Student: What is the target, and where does the binder sit on it?

Tutor: It is a RelE/ParE family toxin from a type II toxin-antitoxin system in Bacteroidota. The site spans strands, their neighboring loops and a helix near the C-terminus, mixing hydrophobic side chains with arginines and lysines. Every structure here is computed, so read each effect on binding as a prediction and not a measurement.

Student: Here is the target sequence: MPLKYLLSREAEDDLLDAYDWYEQQRVGLGEEFLESMESARETILKNPETYRIRYKKRIRAFLVNRFPYLILYILENETVNVVAIFHTSRNPRILIKRFGK

The starting binder, an 84-residue minibinder, is our first parent sequence: DEERERILYMIVESILNYVETVEDLKEQLKNMDLTADVKLHAVLFFGVFVAEDESELEEGLEFLRDFIGEEEFEEVDEYYERQQ

A model of the two together, with the target as the first chain:
């Protein structure tokens, strides 16, 4: 079965917030951001096991080209579940709340 | 602050690619000629994405506190908490 690629509600909010911010900087920049997100999705889906991180051992991180964002996801049951789209300059402690302990 | 954003991206990339232990983190912090707030960002990022547990994060924070000094550590930590 083909891999599914799903965003959590929080990840959807992250995506929309980033899109809106870039569009406010320059008309069309939000679309360029979305193109990079689609390219990242395609790369992740080709080899979703490649981008392992040690935090909780389940969460994986893909560092996006051109835009300073991480895509954080969990791979379970042939589904890529995106849990955050996180700007690399943001305080990483924010993610502790989202992921819990 | 495009310069700071670029530096932080490079730090995140470096930690994800080359840091596996708190000892690796300490070596990078010692060898960086970077501001204290960037070093704190590196420790926090290590704690969330690389550390096996909270004790490794706490070890990194204690190292940084000793390395830059208590007063500077508290100033950058407080400033950093007010960031988004």
């Amino acid at each position: 079965m083909p891999l599914k690629y799903l965003l959590s509600r929080e990840a959807e909010d992250d995506l929309l917030d980033a899109y809106d911010w870039y569009e406010q900087q320059r008309v069309g920049l939000g679309e360029e951001f979305l193109e990079s997100m689609e390219s990242a999705r395609e790369t992740i889906l080709k080899n979703p096991e490649t981008y392992r991180i040690r935090y909780k051992k389940r969460i994986r991180a893909f560092l996006v080209n051109r835009f300073p964002y991480l895509i954080l996801y969990i791979l379970e049951n042939e589904t890529v579940n995106v849990v955050a789209i996180f700007h690399t300059s943001r305080n990483p402690r924010i993610l502790i709340k989202r992921f819990g302990k | 602050d495009e310069e700071r954003e670029r530096i932080l991206y490079m730090i995140v990339e470096s930690i994800l690619n080359y840091v596996e232990t708190v000892e690796d983190l300490k070596e990078q912090l010692k060898n960086m000629d970077l501001t204290a707030d960037v070093k704190l960002h590196a420790v926090l990022f290590f704690g969330v994405f690389v550390a096996e547990d909270e004790s490794e994060l706490e070890e990194g924070l204690e190292f940084l506190r000793d390395f830059i000094g208590e007063e500077e550590f508290e100033e950058v930590d407080e400033y950093y908490e007010r960031q988004q």

How do they meet?

Tutor: Binder helix 1 lies along target Leu63, Pro68, Leu70 and His87 to Ser89. Helix 3 covers target Pro92, Arg93, Leu95 and Ile96 and reaches the strands. Binder glutamates pair with target Arg54, Arg93 and Lys101.

Student: For the first trial, should L44V+L61K be avoided?

Tutor: Yes, predicted binding drops. Binder Leu44 in helix 3 rests on target Pro92 and Arg93, while the shorter valine reaches only Pro92. In helix 4, Lys61 puts a positive charge near Arg93, which leucine merely grazed. The pose shifts, and helix 1 trades some contacts for others. Lost packing and repulsion are both plausible causes.

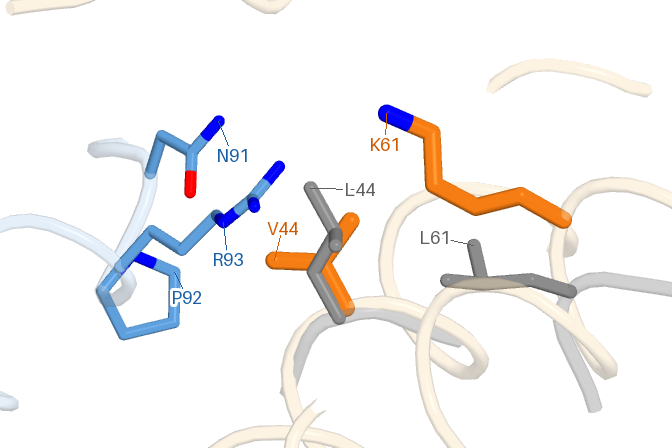
L44V+L61K near target Asn91, Pro92 and Arg93, with old side chains gray, new ones orange and target residues blue. The close-ups each come from a single predicted structure, whose polar contacts are dashed; the text goes by what most predictions agree on, which may be fewer bonds.

Student: Would F45D+Y80V be preferred over the parent sequence?

Tutor: No, the parent is predicted to bind far better. Binder Phe45 in helix 3 lies against target Leu70 and Pro92, and Tyr80 in helix 5 against Asn91. With both rings gone, the binder finds no reliable placement. Aspartate probably suits that hydrophobic patch poorly, but the trial cannot apportion the blame.

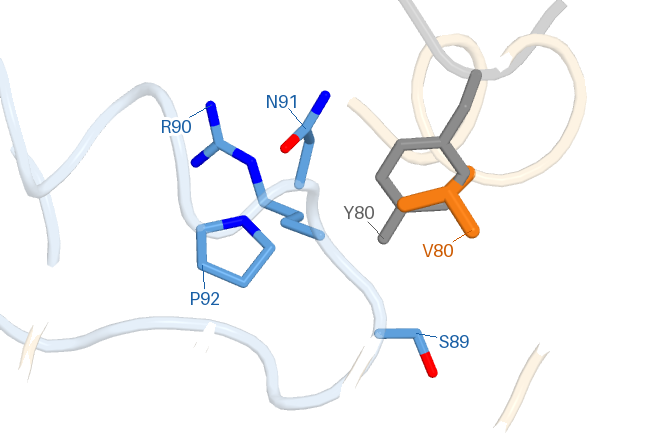
Y80V beside target Ser89, Arg90, Asn91 and Pro92.

Student: Is binding lower or higher after E81Q?

Tutor: Neither; it is predicted to be essentially the same. Binder Glu81 in helix 5 forms a salt bridge with target Arg93. Glutamine makes no lasting contact, though binder Tyr80 gains a backbone hydrogen bond to target Asn91. The bridge seems dispensable, and the parent stays.

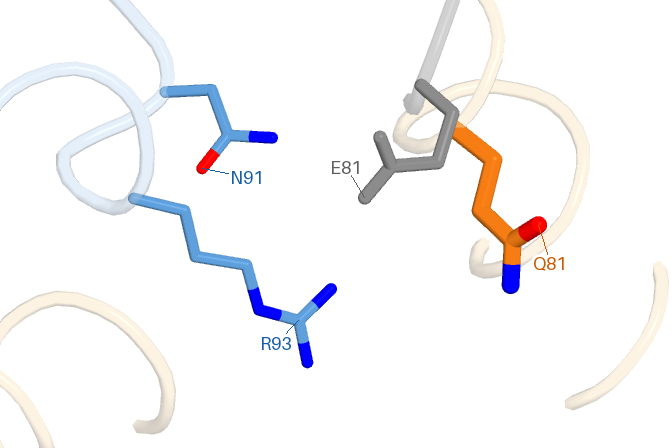
E81Q with target Asn91 and Arg93.

Student: Would V12H hurt the binder's grip?

Tutor: Yes, it is expected to weaken binding greatly. Binder Val12 in helix 1 nestles against target Leu70 and Thr88. Histidine hydrogen-bonds to the Thr88 backbone but leaves Leu70. Binder Glu5 also loses its hydrogen bond to target His87, and binder Phe45 comes off target Pro92. A larger polar ring apparently fits poorly here.

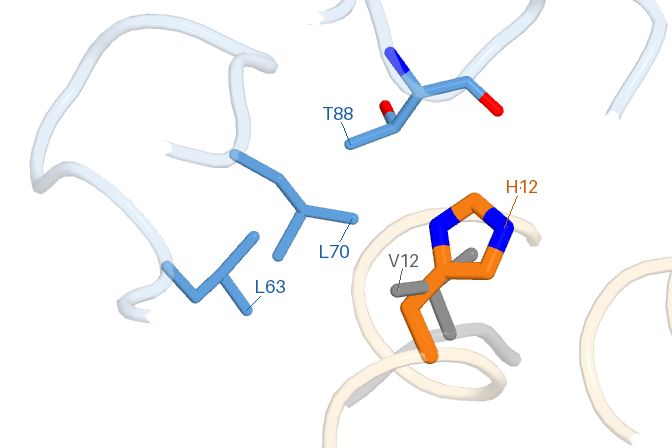
V12H among target Leu63, Leu70 and Thr88.

Student: Should L16A be avoided?

Tutor: Yes, modeled binding falls. Binder Leu16 in helix 1 only brushes target Leu70. With alanine, its backbone hydrogen-bonds to target Arg52 and Arg54, but binder Val12 and Phe45 lose their packing on target Leu70 and Pro92, respectively. The leucine may help position those neighbors.

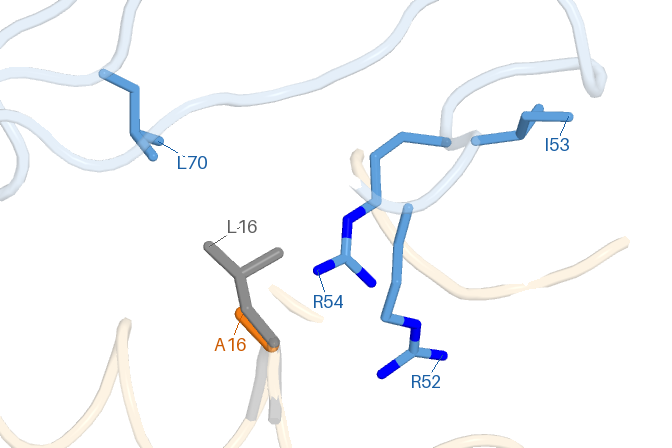
L16A near target Arg52, Ile53, Arg54 and Leu70.

Student: Would E5A be preferred over the parent sequence?

Tutor: No, neither is predicted to bind better, so the parent stays. Binder Glu5 in helix 1 lies against target Pro68 and His87 and hydrogen-bonds to the histidine. Alanine just grazes target Ser89, while binder Glu20 gains a salt bridge to target Arg52. Either that compensates, or the glutamate contributes little.

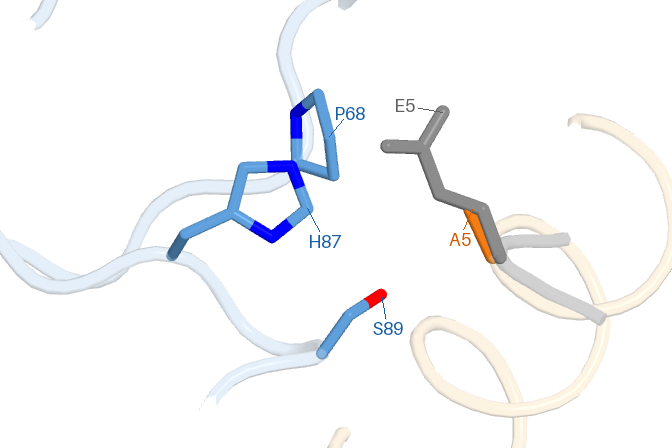
E5A with target Pro68, His87 and Ser89.

Student: Is binding lower or higher after E52R?

Tutor: The prediction is essentially unchanged, and we keep the parent. Binder Glu52, in the loop after helix 3, loses its salt bridge to target Arg54, and arginine finds no stable partner. A flexible side chain on a loop can perhaps turn away from a like charge.

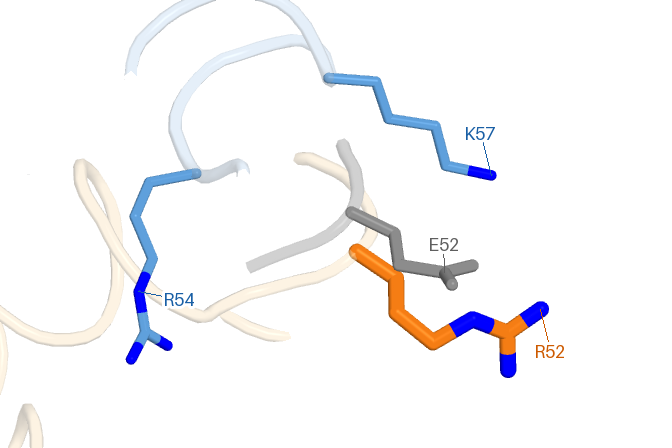
E52R near target Arg54 and Lys57.

Student: Would V50A hurt the grip?

Tutor: No, predicted binding holds steady. Binder Val50, at the end of helix 3, only skims target Arg54, and alanine makes no persistent contact. There seems to be little to lose, and the parent stays.

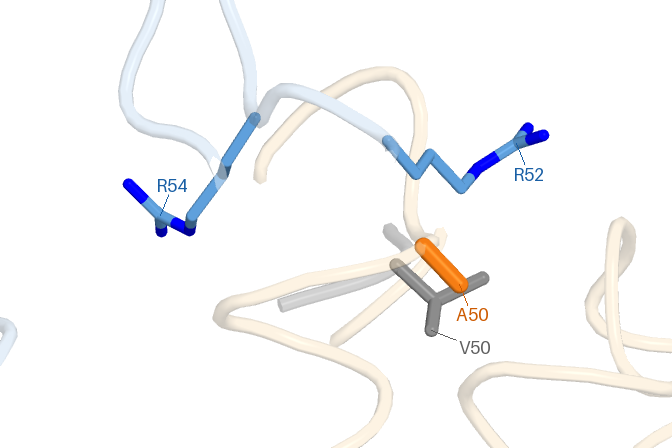
V50A beside target Arg52 and Arg54.

Student: Should D77Y be avoided?

Tutor: No, it boosts predicted binding and joins the parent sequence. Binder Asp77 in helix 5 grazes target Arg93, and tyrosine has no consistent target contact. The gains appear in helix 3, where binder Phe45 now meets target Phe86 and binder Val48 meets Arg93. The effect looks indirect, perhaps through how the binder's helices settle together.

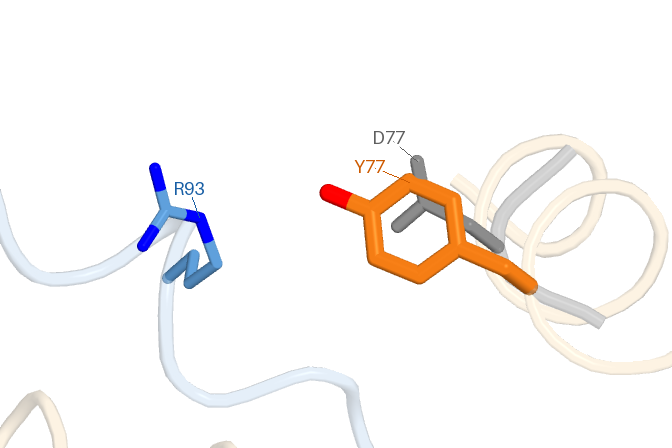
D77Y with target Arg93.

Student: Would F49L+E78N be preferred over this new parent?

Tutor: No, the two are predicted to bind about equally, so neither mutation is kept. Binder Phe49 in helix 3 sits against target Leu72, Leu95 and Phe99. Leucine gives up that packing and has a backbone hydrogen bond to target Arg54. Binder position 78 in helix 5 stays off the target either way. The contacts do not explain why losing the ring is tolerated.

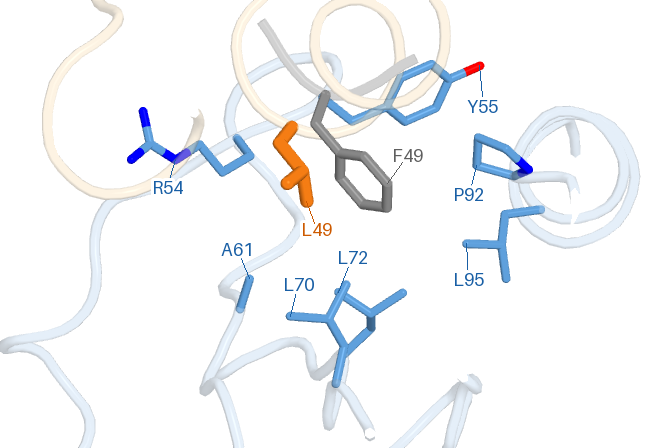
F49L amid target Arg54, Tyr55, Ala61, Leu70, Leu72, Pro92 and Leu95.

Student: Is binding lower or higher after Q28M+L40M?

Tutor: Higher, by prediction, and both mutations join D77Y in the parent sequence. Neither binder position 28 in helix 2 nor 40 in helix 3 holds a target contact, before or after. Elsewhere, binder Leu16 settles onto target Ile53 and Ala61, and binder Glu20 gains a backbone hydrogen bond to target Arg54, although binder Phe45 leaves target Phe86. Flexible, hydrophobic methionines may adjust the binder's own packing, but neither can be credited alone.

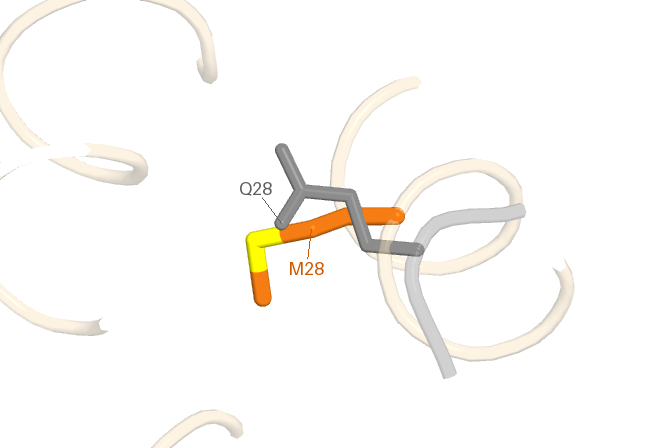
Q28M, with no target residue close enough to be drawn.

Student: Would V12E hurt the grip?

Tutor: Yes, it is expected to weaken binding. Glutamate keeps binder position 12 against target Thr88 but, like histidine, loses Leu70. Binder Leu16 and Phe49 also come away from target Ile53. Despite new polar contacts elsewhere, a carboxylate seems a poor substitute for valine's nonpolar surface.

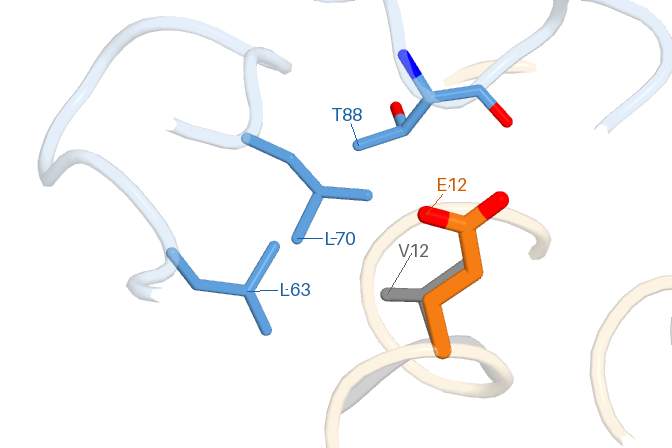
V12E among target Leu63, Leu70 and Thr88.

Student: Should H41R be avoided?

Tutor: Yes, predicted binding drops sharply. Binder His41 in helix 3 hydrogen-bonds to the backbone of target Thr88 and leans on Ser89. Arginine bonds to the Ser89 backbone instead, and the binder loses contacts with target Ile53, Lys56 and Lys57. The longer, charged side chain probably disturbs the fit well beyond its own position.

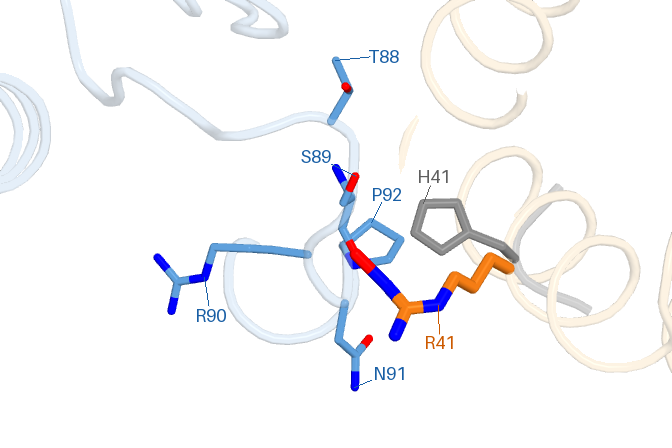
H41R along target Thr88, Ser89, Arg90, Asn91 and Pro92.

Student: Would E13P+L44A be preferred over the parent sequence?

Tutor: No, the parent binds far better in the prediction. Proline at binder position 13 still touches target Leu63, as glutamate does, but it lacks a backbone NH and may distort helix 1. Binder Ala44 keeps target Pro92 and loses Arg93, just as valine does. Either mutation could be responsible, since position 44 is again changed alongside another.

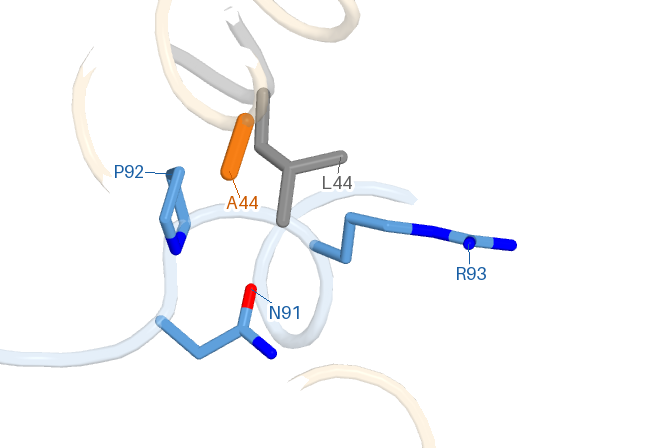
L44A facing target Asn91, Pro92 and Arg93.

Student: Is binding lower or higher after A51M+E56A?

Tutor: It is predicted to be lower. Binder Ala51, in the loop after helix 3, makes a backbone hydrogen bond to target Lys57, and binder Glu56 in helix 4 forms a salt bridge with target Arg54. Both disappear, as do the links from binder Glu20, Val50 and Glu52 to Arg54. Losing this whole network likely matters, whichever mutation causes it.

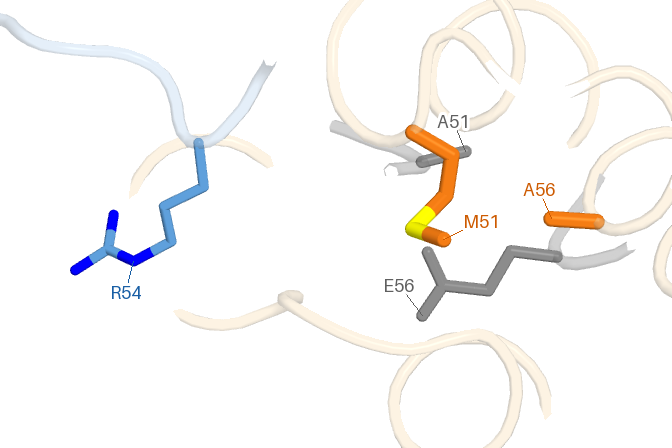
A51M+E56A with target Arg54.

Student: Would E5K hurt the grip?

Tutor: Yes, computed binding weakens. Lysine at binder position 5 only brushes target Trp21, His87 and Ser89, giving up glutamate's packing and hydrogen bond. Contacts with target Ile53, Arg54 and Lys57 go too. Since alanine is tolerated in the earlier parent, the trouble is more likely lysine's charge or length than the missing bond.

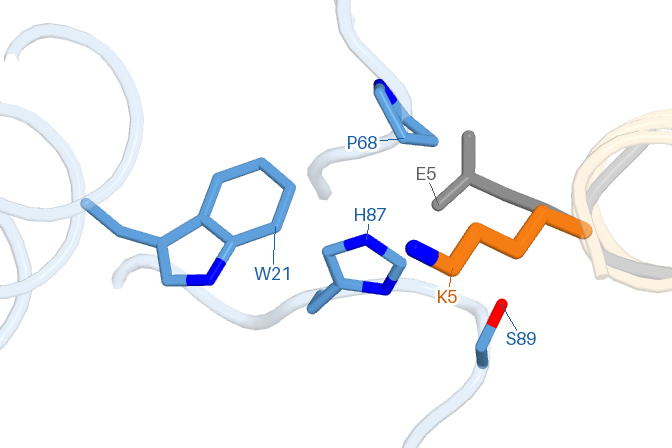
E5K near target Trp21, Pro68, His87 and Ser89.

Student: Should V48E be avoided?

Tutor: Yes, predicted binding declines. Binder Val48 in helix 3 fits against target Pro92, Arg93 and Ile96. Glutamate adds a salt bridge to Arg93 and touches target Tyr55, but abandons Ile96. Binder Phe49 also loses target Phe99, and binder Leu16 loses target Ile53 and Ala61. The charge pair apparently cannot repay that hydrophobic packing.

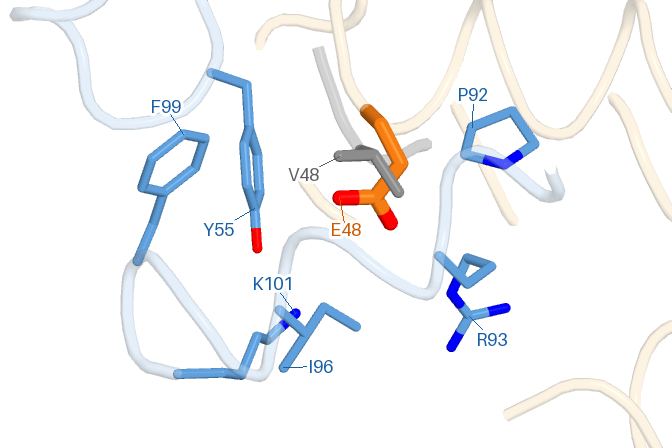
V48E with target Tyr55, Pro92, Arg93, Ile96, Phe99 and Lys101.

Student: Would L16W be preferred over the parent sequence?

Tutor: No, the parent is expected to bind better. Binder Leu16 now rests on target Ile53 and Ala61. Tryptophan spreads across target Arg52, Arg54, Ile59, Arg60, Ala61 and Leu72 and adds hydrogen bonds. Yet it leaves Ile53, as does binder Phe49, and binder Glu20 and Val50 lose their backbone bonds to Arg54. With alanine also faring worse, this position seems to suit an intermediate size.

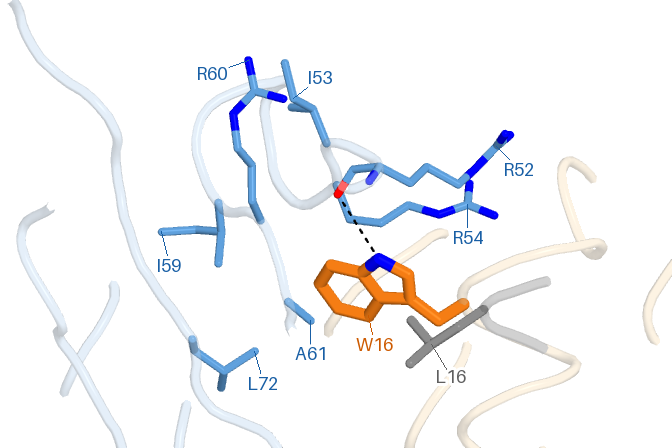
L16W among target Arg52, Ile53, Arg54, Ile59, Arg60, Ala61 and Leu72.

Student: Is binding lower or higher after V12D?

Tutor: Lower, according to the prediction. Aspartate at binder position 12 only grazes target Leu63, Leu70 and Thr88, and binder His41 loses its hold on target Thr88 and Ser89. Aspartate is close to valine in size, so together with histidine and glutamate it points to polarity as the shared problem.

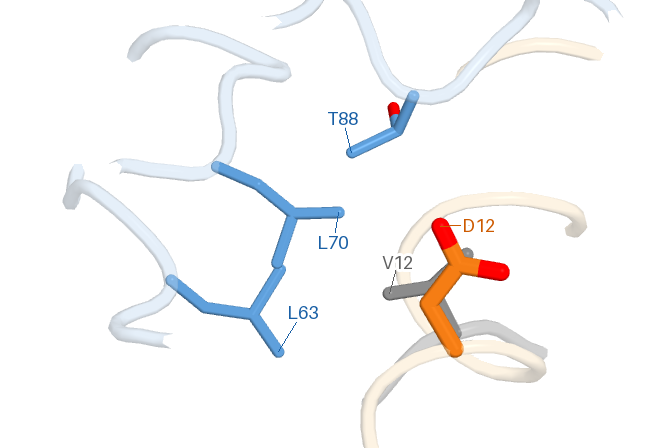
V12D among target Leu63, Leu70 and Thr88.

Student: Which design is best overall?

Tutor: The one carrying Q28M+L40M+D77Y. It is predicted to bind far better than the start, with a confidently modeled interface, although none of its three mutations makes a lasting target contact.

Its sequence is: DEERERILYMIVESILNYVETVEDLKEMLKNMDLTADVKMHAVLFFGVFVAEDESELEEGLEFLRDFIGEEEFEEVYEYYERQQ

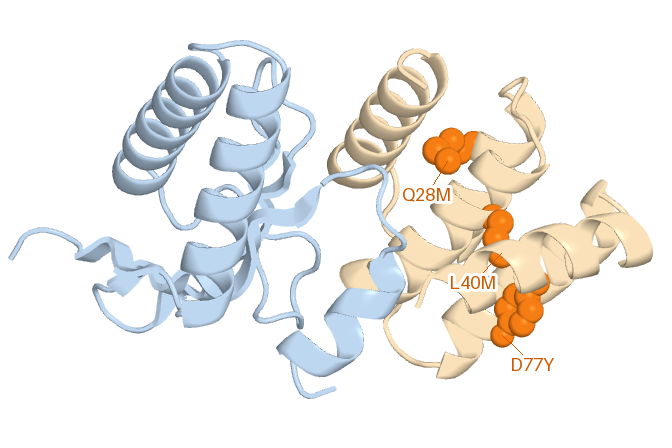
The whole final complex, with the target pale blue, the binder pale orange and side chains that differ from the start as orange spheres.

Student: So what does this target want from a binder?

Tutor: The predictions favor a well-fitted hydrophobic center. On the binder, that means a compact nonpolar Val12 against target Leu70 and Thr88, a medium-sized Leu16 against Ile53 and Ala61, and Val48 against Pro92 and Ile96. Binder His41 is favored over arginine at the backbone of target Thr88. Binder Leu44 and Phe45 look worth keeping around target Pro92, though that evidence comes from paired mutations, as does the tolerance for leucine at binder position 49.

Around that center, the predictions favor preserving the backbone bonds and acidic contacts with target Arg54 and Lys57 as a group, while the salt bridges from binder Glu52 and Glu81 each seem expendable in the starting design. They disfavor polar or charged residues at binder position 12, glutamate at 48, lysine at 5, and much smaller or larger side chains at 16. Proline within helix 1 and positive charge beside target Arg93 are also suspect. Residues just off the interface deserve attention too, since the predicted gains arise there, apparently by improving how the contact residues sit.